Engineer: What is the target?

Analyst: A nonstructural protein, or possibly one domain of it, from a Microviridae virus. The site combines helix, strand and loop, and the binder is an antibody Fv.

Engineer: Here is the target sequence: MGVHAPSSSIKGHNMTNQMYSIYDEIIQTYNLPFTAINDADAMRMFYNASLNEDTTLHKSPTDFTLYYVAEYNSDTGSYNNITPPKQIIKLTSLNQQNQINE

And the starting design: VH: EVQLQQSGADLVKPGASVKLSCTASGFTLTRYNTHWVKQRPEQGLEWIGRIISYDGKTKYDPKFQGKATITTDTSSNTAYLQLSSLTSEDTAVYYCASSPAVLGIGFLYWGQGTSVTVSS VL: DIQMTQSPASLSASVGETVTITCRASGNVGYNLAWYQQKQGKSPQLLVYSASNLADGVPSRFSGSGSGTQYSLKINSLQPEDFGSYYCQHYYSSPYTFGGGTKLEIK

Computed backbone of the complex, before any changes:
Amino acid sequence: MGVHAPSSSIKGHNMTNQMYSIYDEIIQTYNLPFTAINDADAMRMFYNASLNEDTTLHKSPTDFTLYYVAEYNSDTGSYNNITPPKQIIKLTSLNQQNQINE
Amino acid sequence: EVQLQQSGADLVKPGASVKLSCTASGFTLTRYNTHWVKQRPEQGLEWIGRIISYDGKTKYDPKFQGKATITTDTSSNTAYLQLSSLTSEDTAVYYCASSPAVLGIGFLYWGQGTSVTVSS
Amino acid sequence: DIQMTQSPASLSASVGETVTITCRASGNVGYNLAWYQQKQGKSPQLLVYSASNLADGVPSRFSGSGSGTQYSLKINSLQPEDFGSYYCQHYYSSPYTFGGGTKLEIK
Repeated sequence: MGVHAPSSSIKGHNMTNQMYSIYDEIIQTYNLPFTAINDADAMRMFYNASLNEDTTLHKSPTDFTLYYVAEYNSDTGSYNNITPPKQIIKLTSLNQQNQINE
Repeated sequence: EVQLQQSGADLVKPGASVKLSCTASGFTLTRYNTHWVKQRPEQGLEWIGRIISYDGKTKYDPKFQGKATITTDTSSNTAYLQLSSLTSEDTAVYYCASSPAVLGIGFLYWGQGTSVTVSS
Repeated sequence: DIQMTQSPASLSASVGETVTITCRASGNVGYNLAWYQQKQGKSPQLLVYSASNLADGVPSRFSGSGSGTQYSLKINSLQPEDFGSYYCQHYYSSPYTFGGGTKLEIK
């Protein structure tokens, strides 16, 4: 079940995309993965979602951590797993970074 | 396979109410927010409102406040839209749509739509 | 409440041409912007989310861009299956309003 893994941009010729997932620390489960161009793009999406009052990220920010989980080649539809998943940032740490930079 | 299956078309009289259903298969509504969207004949899309499935909290566009009521039944994996005091302006196709509760990525899954016709 | 102004309302183009549809938000939506395609008689389908991320299965000839209040959907090398209506939508905060739509007709 879940969100399919979209191609992220035509700017990246050769359409290999990094795949990320938001890990729920409470139920110990990775959510449906999504693509981003790089870690910064994934972090931007993660932070922006947390500003939306309708997301669980907004409601329970201490529960969520962003991970890099796979490479995805949009030309071939193939995945290459990152084993183990690479932790990128906890949401609470990302929120603190963005408060400092405001 | 992921699917949102909506109830069949309704022909109803002015002043009546109707309750539309939207049943998810291939995923659980508790991990998604459910939205309802109205599309009058040959018109654009109008957001009606949404329910956050994990806490049942609803919000509506002000145009639909008092017109629409959104509920869920997690045991049947079904969301509902009730429309009250129907008028000809309520004649439309109504879509349910789901977005993941954890991450705002727009409306990823859409039902097939339910046609409601209000006529005397 | 944030309103979305989408233009043009209709657009006619030939197969192989490139078209651009624009959407202006009345307030900053912070990349919380989606594009949908709706073919005649069908449900809308997500094309782009987060302003520039293609949904799965969407051909790479589609691209989204923009930030803040100005967003665009570009379709390179139009194909016959691209005709239909296109809608932008913000999901920054409730209400999640749609643009007025663009009907794309292929000549």

Where do they meet?

Analyst: All structures and outcomes here are model predictions, and experiments might disagree. Numbering is sequential along each chain; binder residues carry VH or VL, and the rest are the target's. VH CDR-H3 lies against hydrophobic Ile22, Phe34 and Phe64, while CDR-H2 meets Glu53, Asp54, Thr56 and Lys59. VL touches helical Arg44, Met45 and Asn48, and the loop at Asn52 and Asp54.

Engineer: Should VH Arg50Ile + VH Leu103Met be expected to bind worse than the start?

Analyst: No, it is predicted to bind better, and becomes the working design. In CDR-H3, VH Met103 keeps the leucine's packing on Ile22 and Phe34 and adds Ala49, perhaps because a flexible chain fits this patch better. In CDR-H2, VH Ile50 gives up a salt bridge to Asp54, but the pose shifts and VH Lys59 supplies one. Neither mutation can take sole credit.

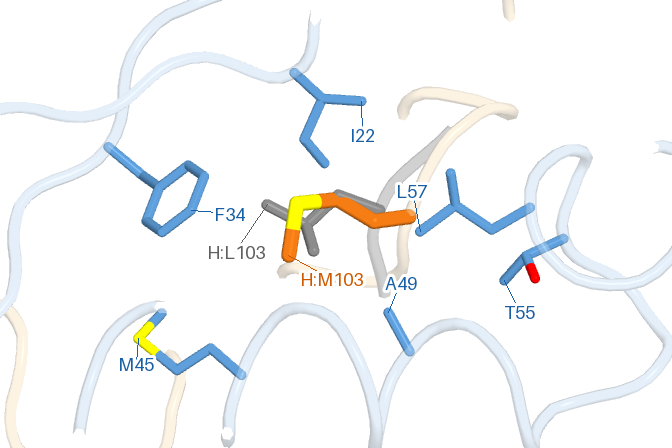
VH Leu103Met near Ile22, Phe34 and Ala49, with the old side chain gray, the new one orange and target residues blue. Only one of the repeated predictions is pictured each time, with dashes for its possible hydrogen bonds; some don't hold up in repeat predictions, and the text doesn't count them.

Engineer: Evaluate the effect of VH Ile50Arg + VH Tyr54Phe.

Analyst: Predicted affinity decreases. VH Arg50 regains its salt bridge to Asp54 while VH Lys59 loses its own, so one cation merely replaces another. VH Phe54, also in CDR-H2, still packs on Thr56 and Lys59 and adds Asp54 and Thr55. The backbone of VH Ala101 loses a hydrogen bond to Thr56, but the contacts leave the cause unclear.

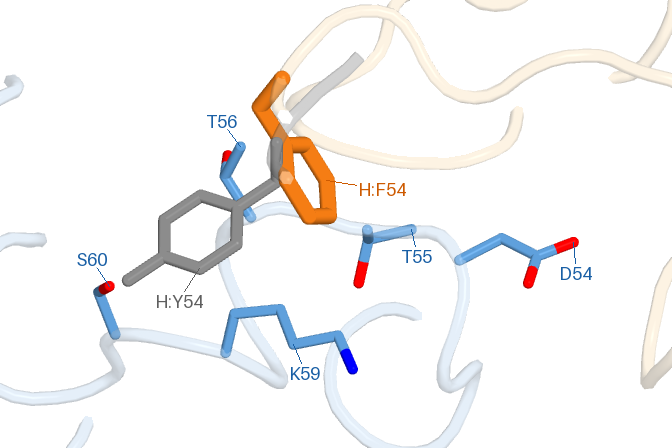
VH Tyr54Phe beside Asp54, Thr55, Thr56 and Lys59.

Engineer: Suppose VH Tyr32Arg + VH Met103Phe were introduced. What would happen?

Analyst: Binding would probably weaken, by the prediction. In CDR-H1, VH Tyr32 grazes Leu32, and the arginine finds no lasting partner. VH Phe103 keeps Ile22 and Ala49 but loses Phe34. The pose shifts, breaking polar links to Asn31, Thr56 and Lys59. A rigid ring may fit here less well than methionine.

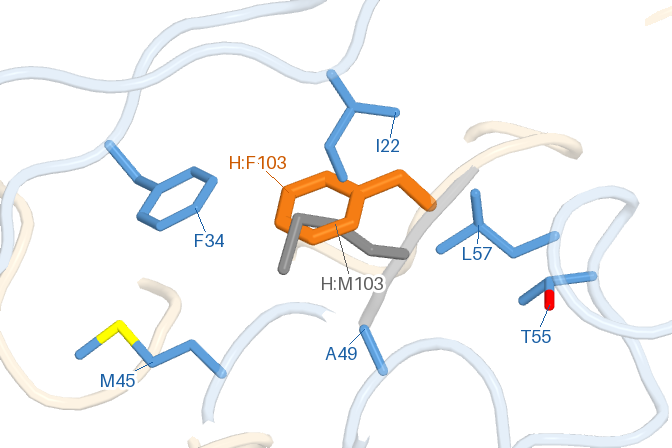
VH Met103Phe among Ile22, Phe34 and Ala49.

Engineer: Does VL Tyr92Trp + VL Ser94Asn + VL Tyr96Phe outperform the working design?

Analyst: No, it is predicted to underperform badly. No reliable pose emerges, so new contacts are unknown. Of these CDR-L3 residues, VL Tyr92 and VL Ser94 only brush the target, whereas VL Tyr96 hydrogen bonds to Asn52 and Asp54. Phenylalanine lacks the hydroxyl for that, making it a plausible culprit.

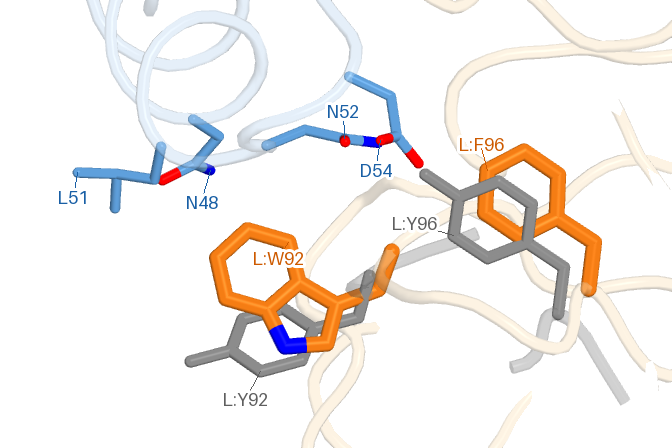
VL Tyr96Phe and VL Tyr92Trp with Asn48, Leu51, Asn52 and Asp54.

Engineer: Categorise VL Tyr92Leu + VL Ser93Asn: enhancing, reducing or neutral?

Analyst: Affinity-neutral in the prediction, so the working design stays. VL Leu92 skims Asn52 just as the tyrosine does, and VL position 93 has no steady partner either way. Little contact is at stake, which probably explains the tolerance.

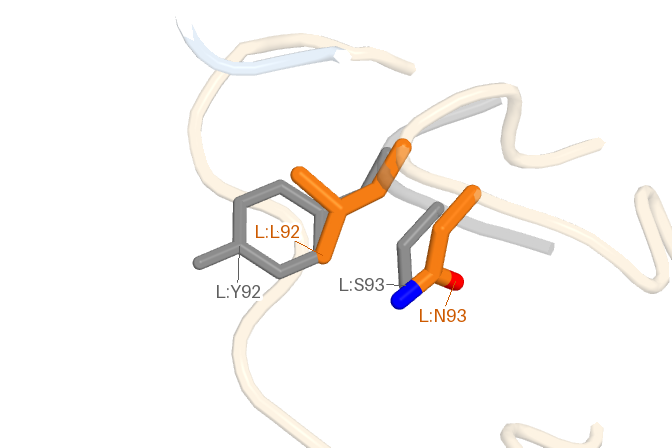
VL Tyr92Leu and VL Ser93Asn, with no target residue close enough to draw.

Engineer: Would VH Ile52Arg + VH Tyr54Asn + VH Ala101Asn be expected to bind worse?

Analyst: Yes, worse than the working design in the model. In CDR-H2, VH Arg52 adds a salt bridge to Asp54 and a hydrogen bond to the Glu53 backbone, but sits near the positive Lys59. VH Asn54 largely forfeits the ring's packing on Thr56 and Lys59, while VH Asn101 keeps the backbone pairing with Thr56. Repulsion and lost packing may outweigh the new bonds.

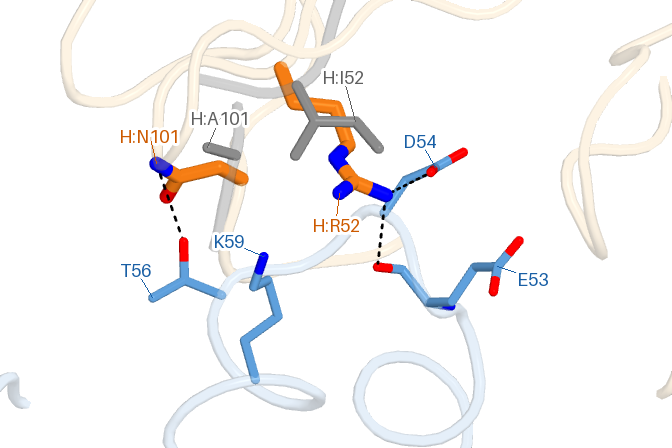
VH Ala101Asn and VH Ile52Arg near Glu53, Asp54, Thr56 and Lys59.

Engineer: What is the effect of VL Asn53Pro + VL Ser94Asn + VL Tyr96Ser?

Analyst: Computed affinity falls. In CDR-L2, VL Asn53 hydrogen bonds to Thr35, which proline cannot reproduce. VL Ser96 loses the tyrosine's bonds to Asn52 and Asp54, presumably being too short. VL Asn94 gains a bond to Asp54, apparently not enough to compensate.

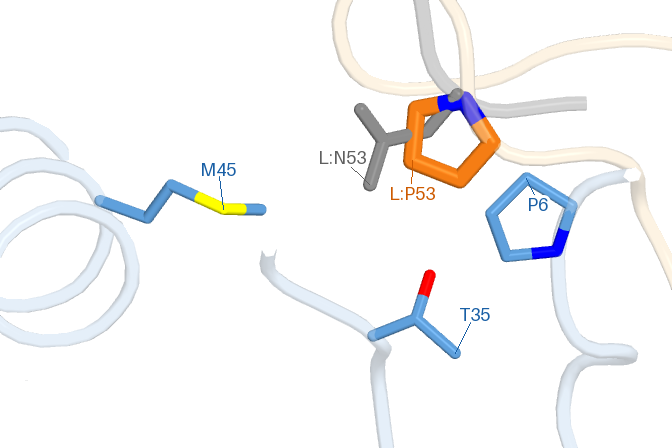
VL Asn53Pro beside Pro6, Thr35 and Met45.

Engineer: What if VH Ile52Trp + VH Lys59Asn went in?

Analyst: Predicted binding weakens sharply, and the model cannot place the complex with confidence. VH Lys59 forms salt bridges with Glu53 and Asp54, which neutral asparagine cannot do. A bulky tryptophan may also crowd the spot where VH Ile52 rests on Asp54.

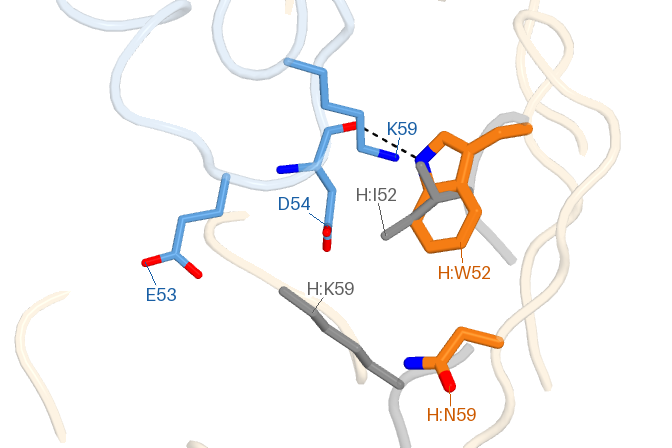
VH Ile52Trp and VH Lys59Asn by Glu53, Asp54 and Lys59.

Engineer: Is it fair to say VH Asp55Glu + VL Tyr96Thr beats the working design?

Analyst: No, the prediction puts it far behind. In CDR-H2, VH Glu55 preserves the aspartate's salt bridge to Lys59. VL Thr96 reaches neither Asn52 nor Asp54, and although VL Ser94 picks up a bond to Asp54, VH Ala101 loses one to Thr56. The missing tyrosine looks the likelier cause.

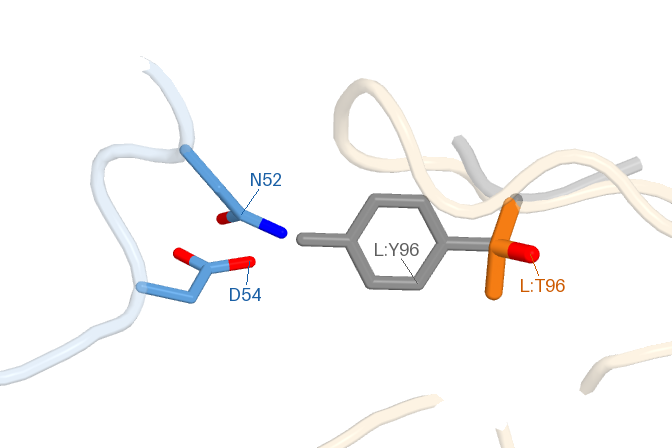
VL Tyr96Thr with Asn52 and Asp54.

Engineer: How would you classify VH Arg31Lys + VL Tyr96Ile?

Analyst: Strongly affinity-reducing as modelled, with no trustworthy pose. In CDR-H1, VH Arg31 hydrogen bonds to Asn31, and whether lysine could is unknown. VL Ile96 offers Asn52 and Asp54 no polar group. Phenylalanine, serine, threonine and isoleucine have now all fared worse there, though always alongside other mutations.

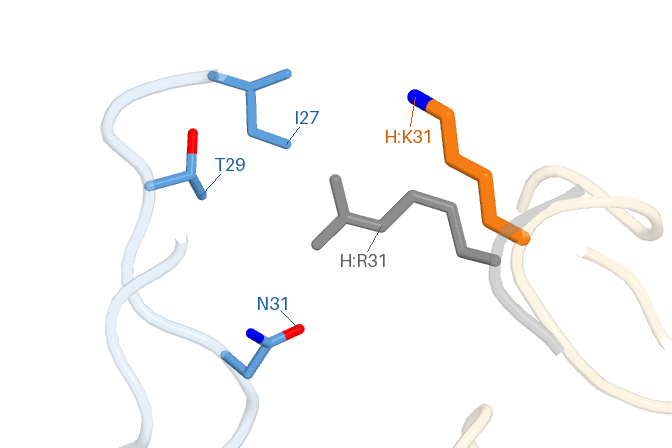
VH Arg31Lys, laid onto the earlier design's pose, near Ile27, Thr29 and Asn31.

Engineer: Should we expect VH Pro100Asp + VL Tyr92Ile to bind worse?

Analyst: No, it is predicted to bind better and is the new working design. In CDR-H3, VH Pro100 only grazes Leu32, whereas the aspartate hydrogen bonds to Asn31. VL Ile92 trades a glancing touch on Asn52 for hydrophobic packing on Leu51. Other VL residues gain contacts with Met45 and Asn48. Both positions now have suitable partners, so either mutation could contribute.

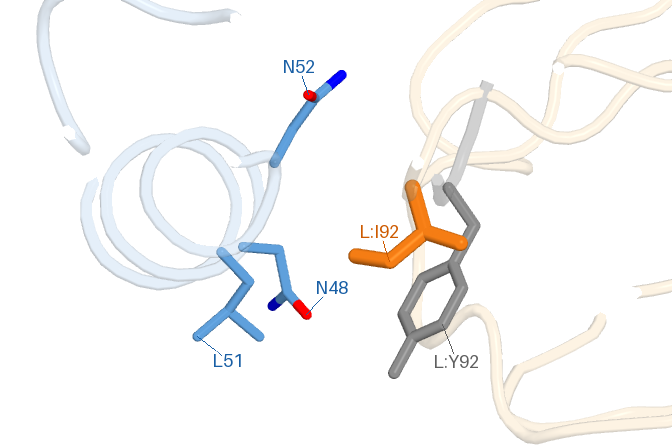
VL Tyr92Ile beside Asn48, Leu51 and Asn52.

Engineer: Assess VH Asp100Trp + VL Asn53Tyr + VL Ile92Leu.

Analyst: Modelled affinity decreases. VH Trp100 exchanges the Asn31 bond for packing on Leu32. VL Tyr53 loses Thr35 but bonds to Asp41 and Arg44, and VL Leu92 keeps Leu51. The pose shifts, adding backbone bonds while costing the Glu53 salt bridge and some packing on Ile22 and Arg44. The new contacts seemingly do not repay those displaced.

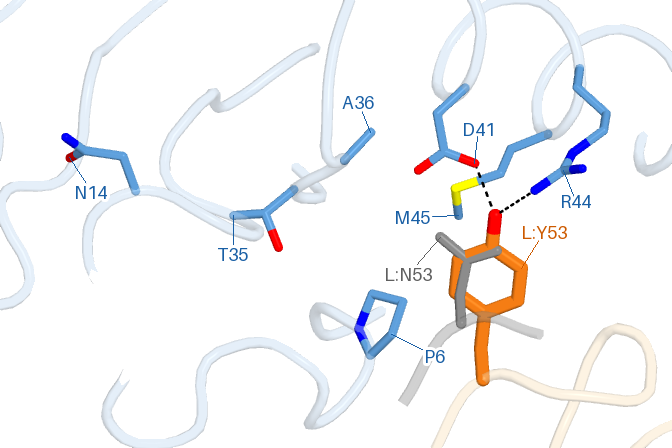
VL Asn53Tyr among Pro6, Thr35, Asp41, Arg44 and Met45.

Engineer: Suppose we introduce VL Tyr31His + VL Asn53Asp + VL Ser93Leu. What then?

Analyst: Binding is expected to weaken greatly. In CDR-L1, the smaller VL His31 keeps Asn48 but loses Arg44. VL Asp53 leaves Thr35 and Met45 for salt bridges with Lys11 and Arg44, close to the like-charged Asp41. VL Leu93 packs on Glu53, whose salt bridge to VH Lys59 disappears, as does the bond from VH Asp100 to Asn31. These scattered losses may add up.

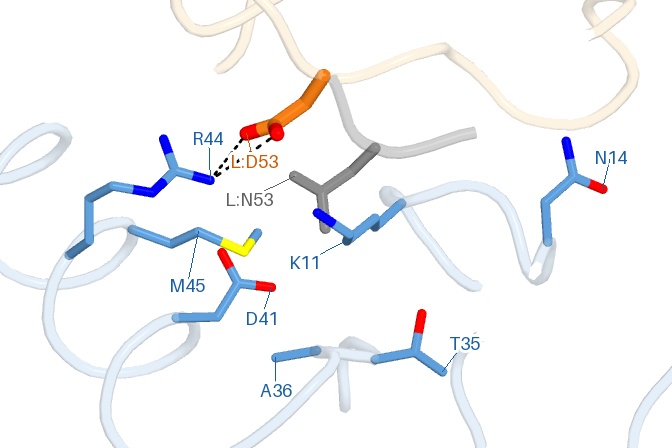
VL Asn53Asp near Lys11, Thr35, Asp41, Arg44 and Met45.

Engineer: Does VH Ile52Leu + VH Asp100Trp improve on the working design?

Analyst: No, it underperforms in the prediction. VH Leu52 packs on Asp54 as isoleucine does. VH Trp100 again swaps Asn31 for Leu32, and VH Val102 again loses Ile22; the salt bridge from VH Asp55 to Lys59 also goes. The repetition suggests that aspartate suits VH position 100 better than a large ring.

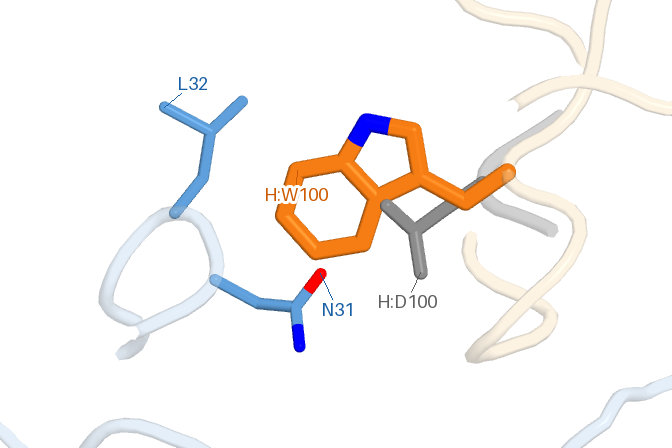
VH Asp100Trp beside Asn31 and Leu32.

Engineer: Which category fits VH Thr34Ser + VH Ile52Leu + VL Gly30Phe?

Analyst: Affinity-enhancing by prediction, and it becomes the working design. In CDR-L1, VL Gly30 hardly reaches Asn48, while phenylalanine packs on both Asn48 and Leu51, and neighbouring VL Tyr31 gains a hydrogen bond to Arg44. VH position 34 stays out of contact, and VH Leu52 keeps Asp54. The added ring is the likeliest source of the gain, which comes despite VH Arg31 and VH Asp55 losing their polar links.

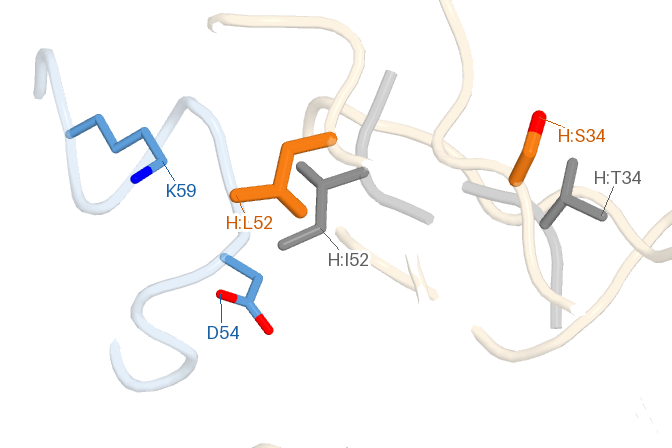
VH Ile52Leu and VH Thr34Ser with Asp54 and Lys59.

Engineer: Is VH Ile50Arg + VL Val29Ile expected to bind worse?

Analyst: No, about the same in the model, so it is not adopted. VL position 29, in CDR-L1, has no steady contact before or after. VH Arg50 turns a faint touch on Asp54 into a salt bridge, again at the expense of VH Lys59. The cations appear to be alternatives, so arginine here is not necessarily harmful.

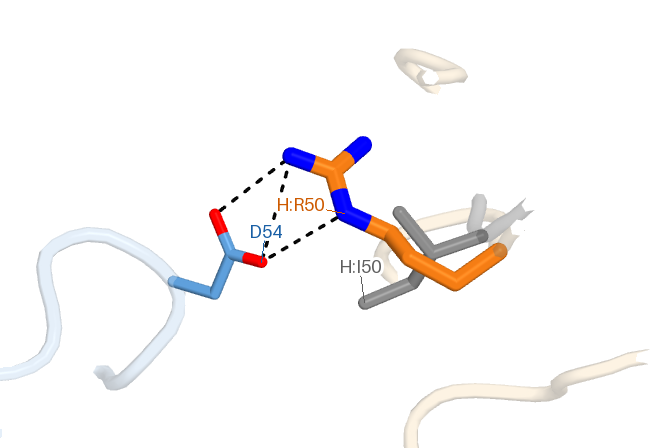
VH Ile50Arg beside Asp54.

Engineer: Which design comes out best overall?

Analyst: The one carrying VH Thr34Ser + VH Arg50Ile + VH Ile52Leu + VH Pro100Asp + VH Leu103Met + VL Gly30Phe + VL Tyr92Ile. It is predicted to bind far better than the start, with a confidently modelled interface.

Its sequence is: VH: EVQLQQSGADLVKPGASVKLSCTASGFTLTRYNSHWVKQRPEQGLEWIGIILSYDGKTKYDPKFQGKATITTDTSSNTAYLQLSSLTSEDTAVYYCASSDAVMGIGFLYWGQGTSVTVSS VL: DIQMTQSPASLSASVGETVTITCRASGNVFYNLAWYQQKQGKSPQLLVYSASNLADGVPSRFSGSGSGTQYSLKINSLQPEDFGSYYCQHYISSPYTFGGGTKLEIK

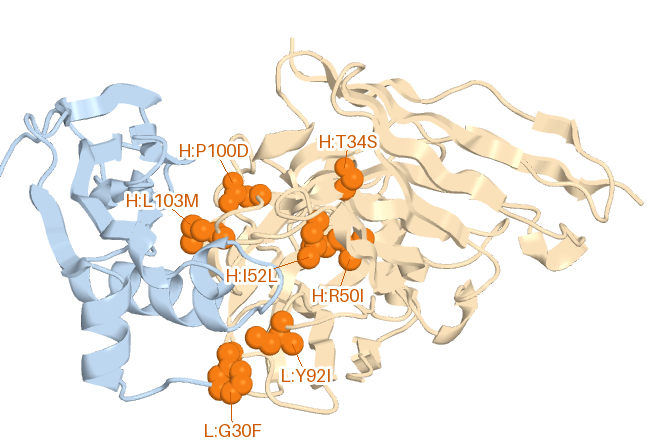
The whole final complex, with the target pale blue, the binder pale orange and side chains that differ from the start as orange spheres.

Engineer: So what does this target want from a binder?

Analyst: The predictions favor hydrophobic packing around a polar centre, though every variant combines mutations, so individual roles are inferred. At the centre, Asn52 and Asp54 suit the long reach and hydroxyl of VL Tyr96, with one cation, such as VH Lys59, paired to Asp54. An aliphatic residue at VH 52 and a ring at VH 54 cover Asp54, Thr56 and Lys59.

In CDR-H3, they favor VH Val102 and flexible VH Met103 against the patch around Ile22, with VH Asp100 bonding to Asn31. Along the helix, they favor VL Phe30 and VL Ile92 on Leu51, VL Tyr31 on Arg44 and neutral VL Asn53 by Thr35.

They argue against replacing VL Tyr96, putting bulky rings at VH 52, 100 or 103, and adding salt bridges that bring a like charge close to the target's Lys59 or Asp41.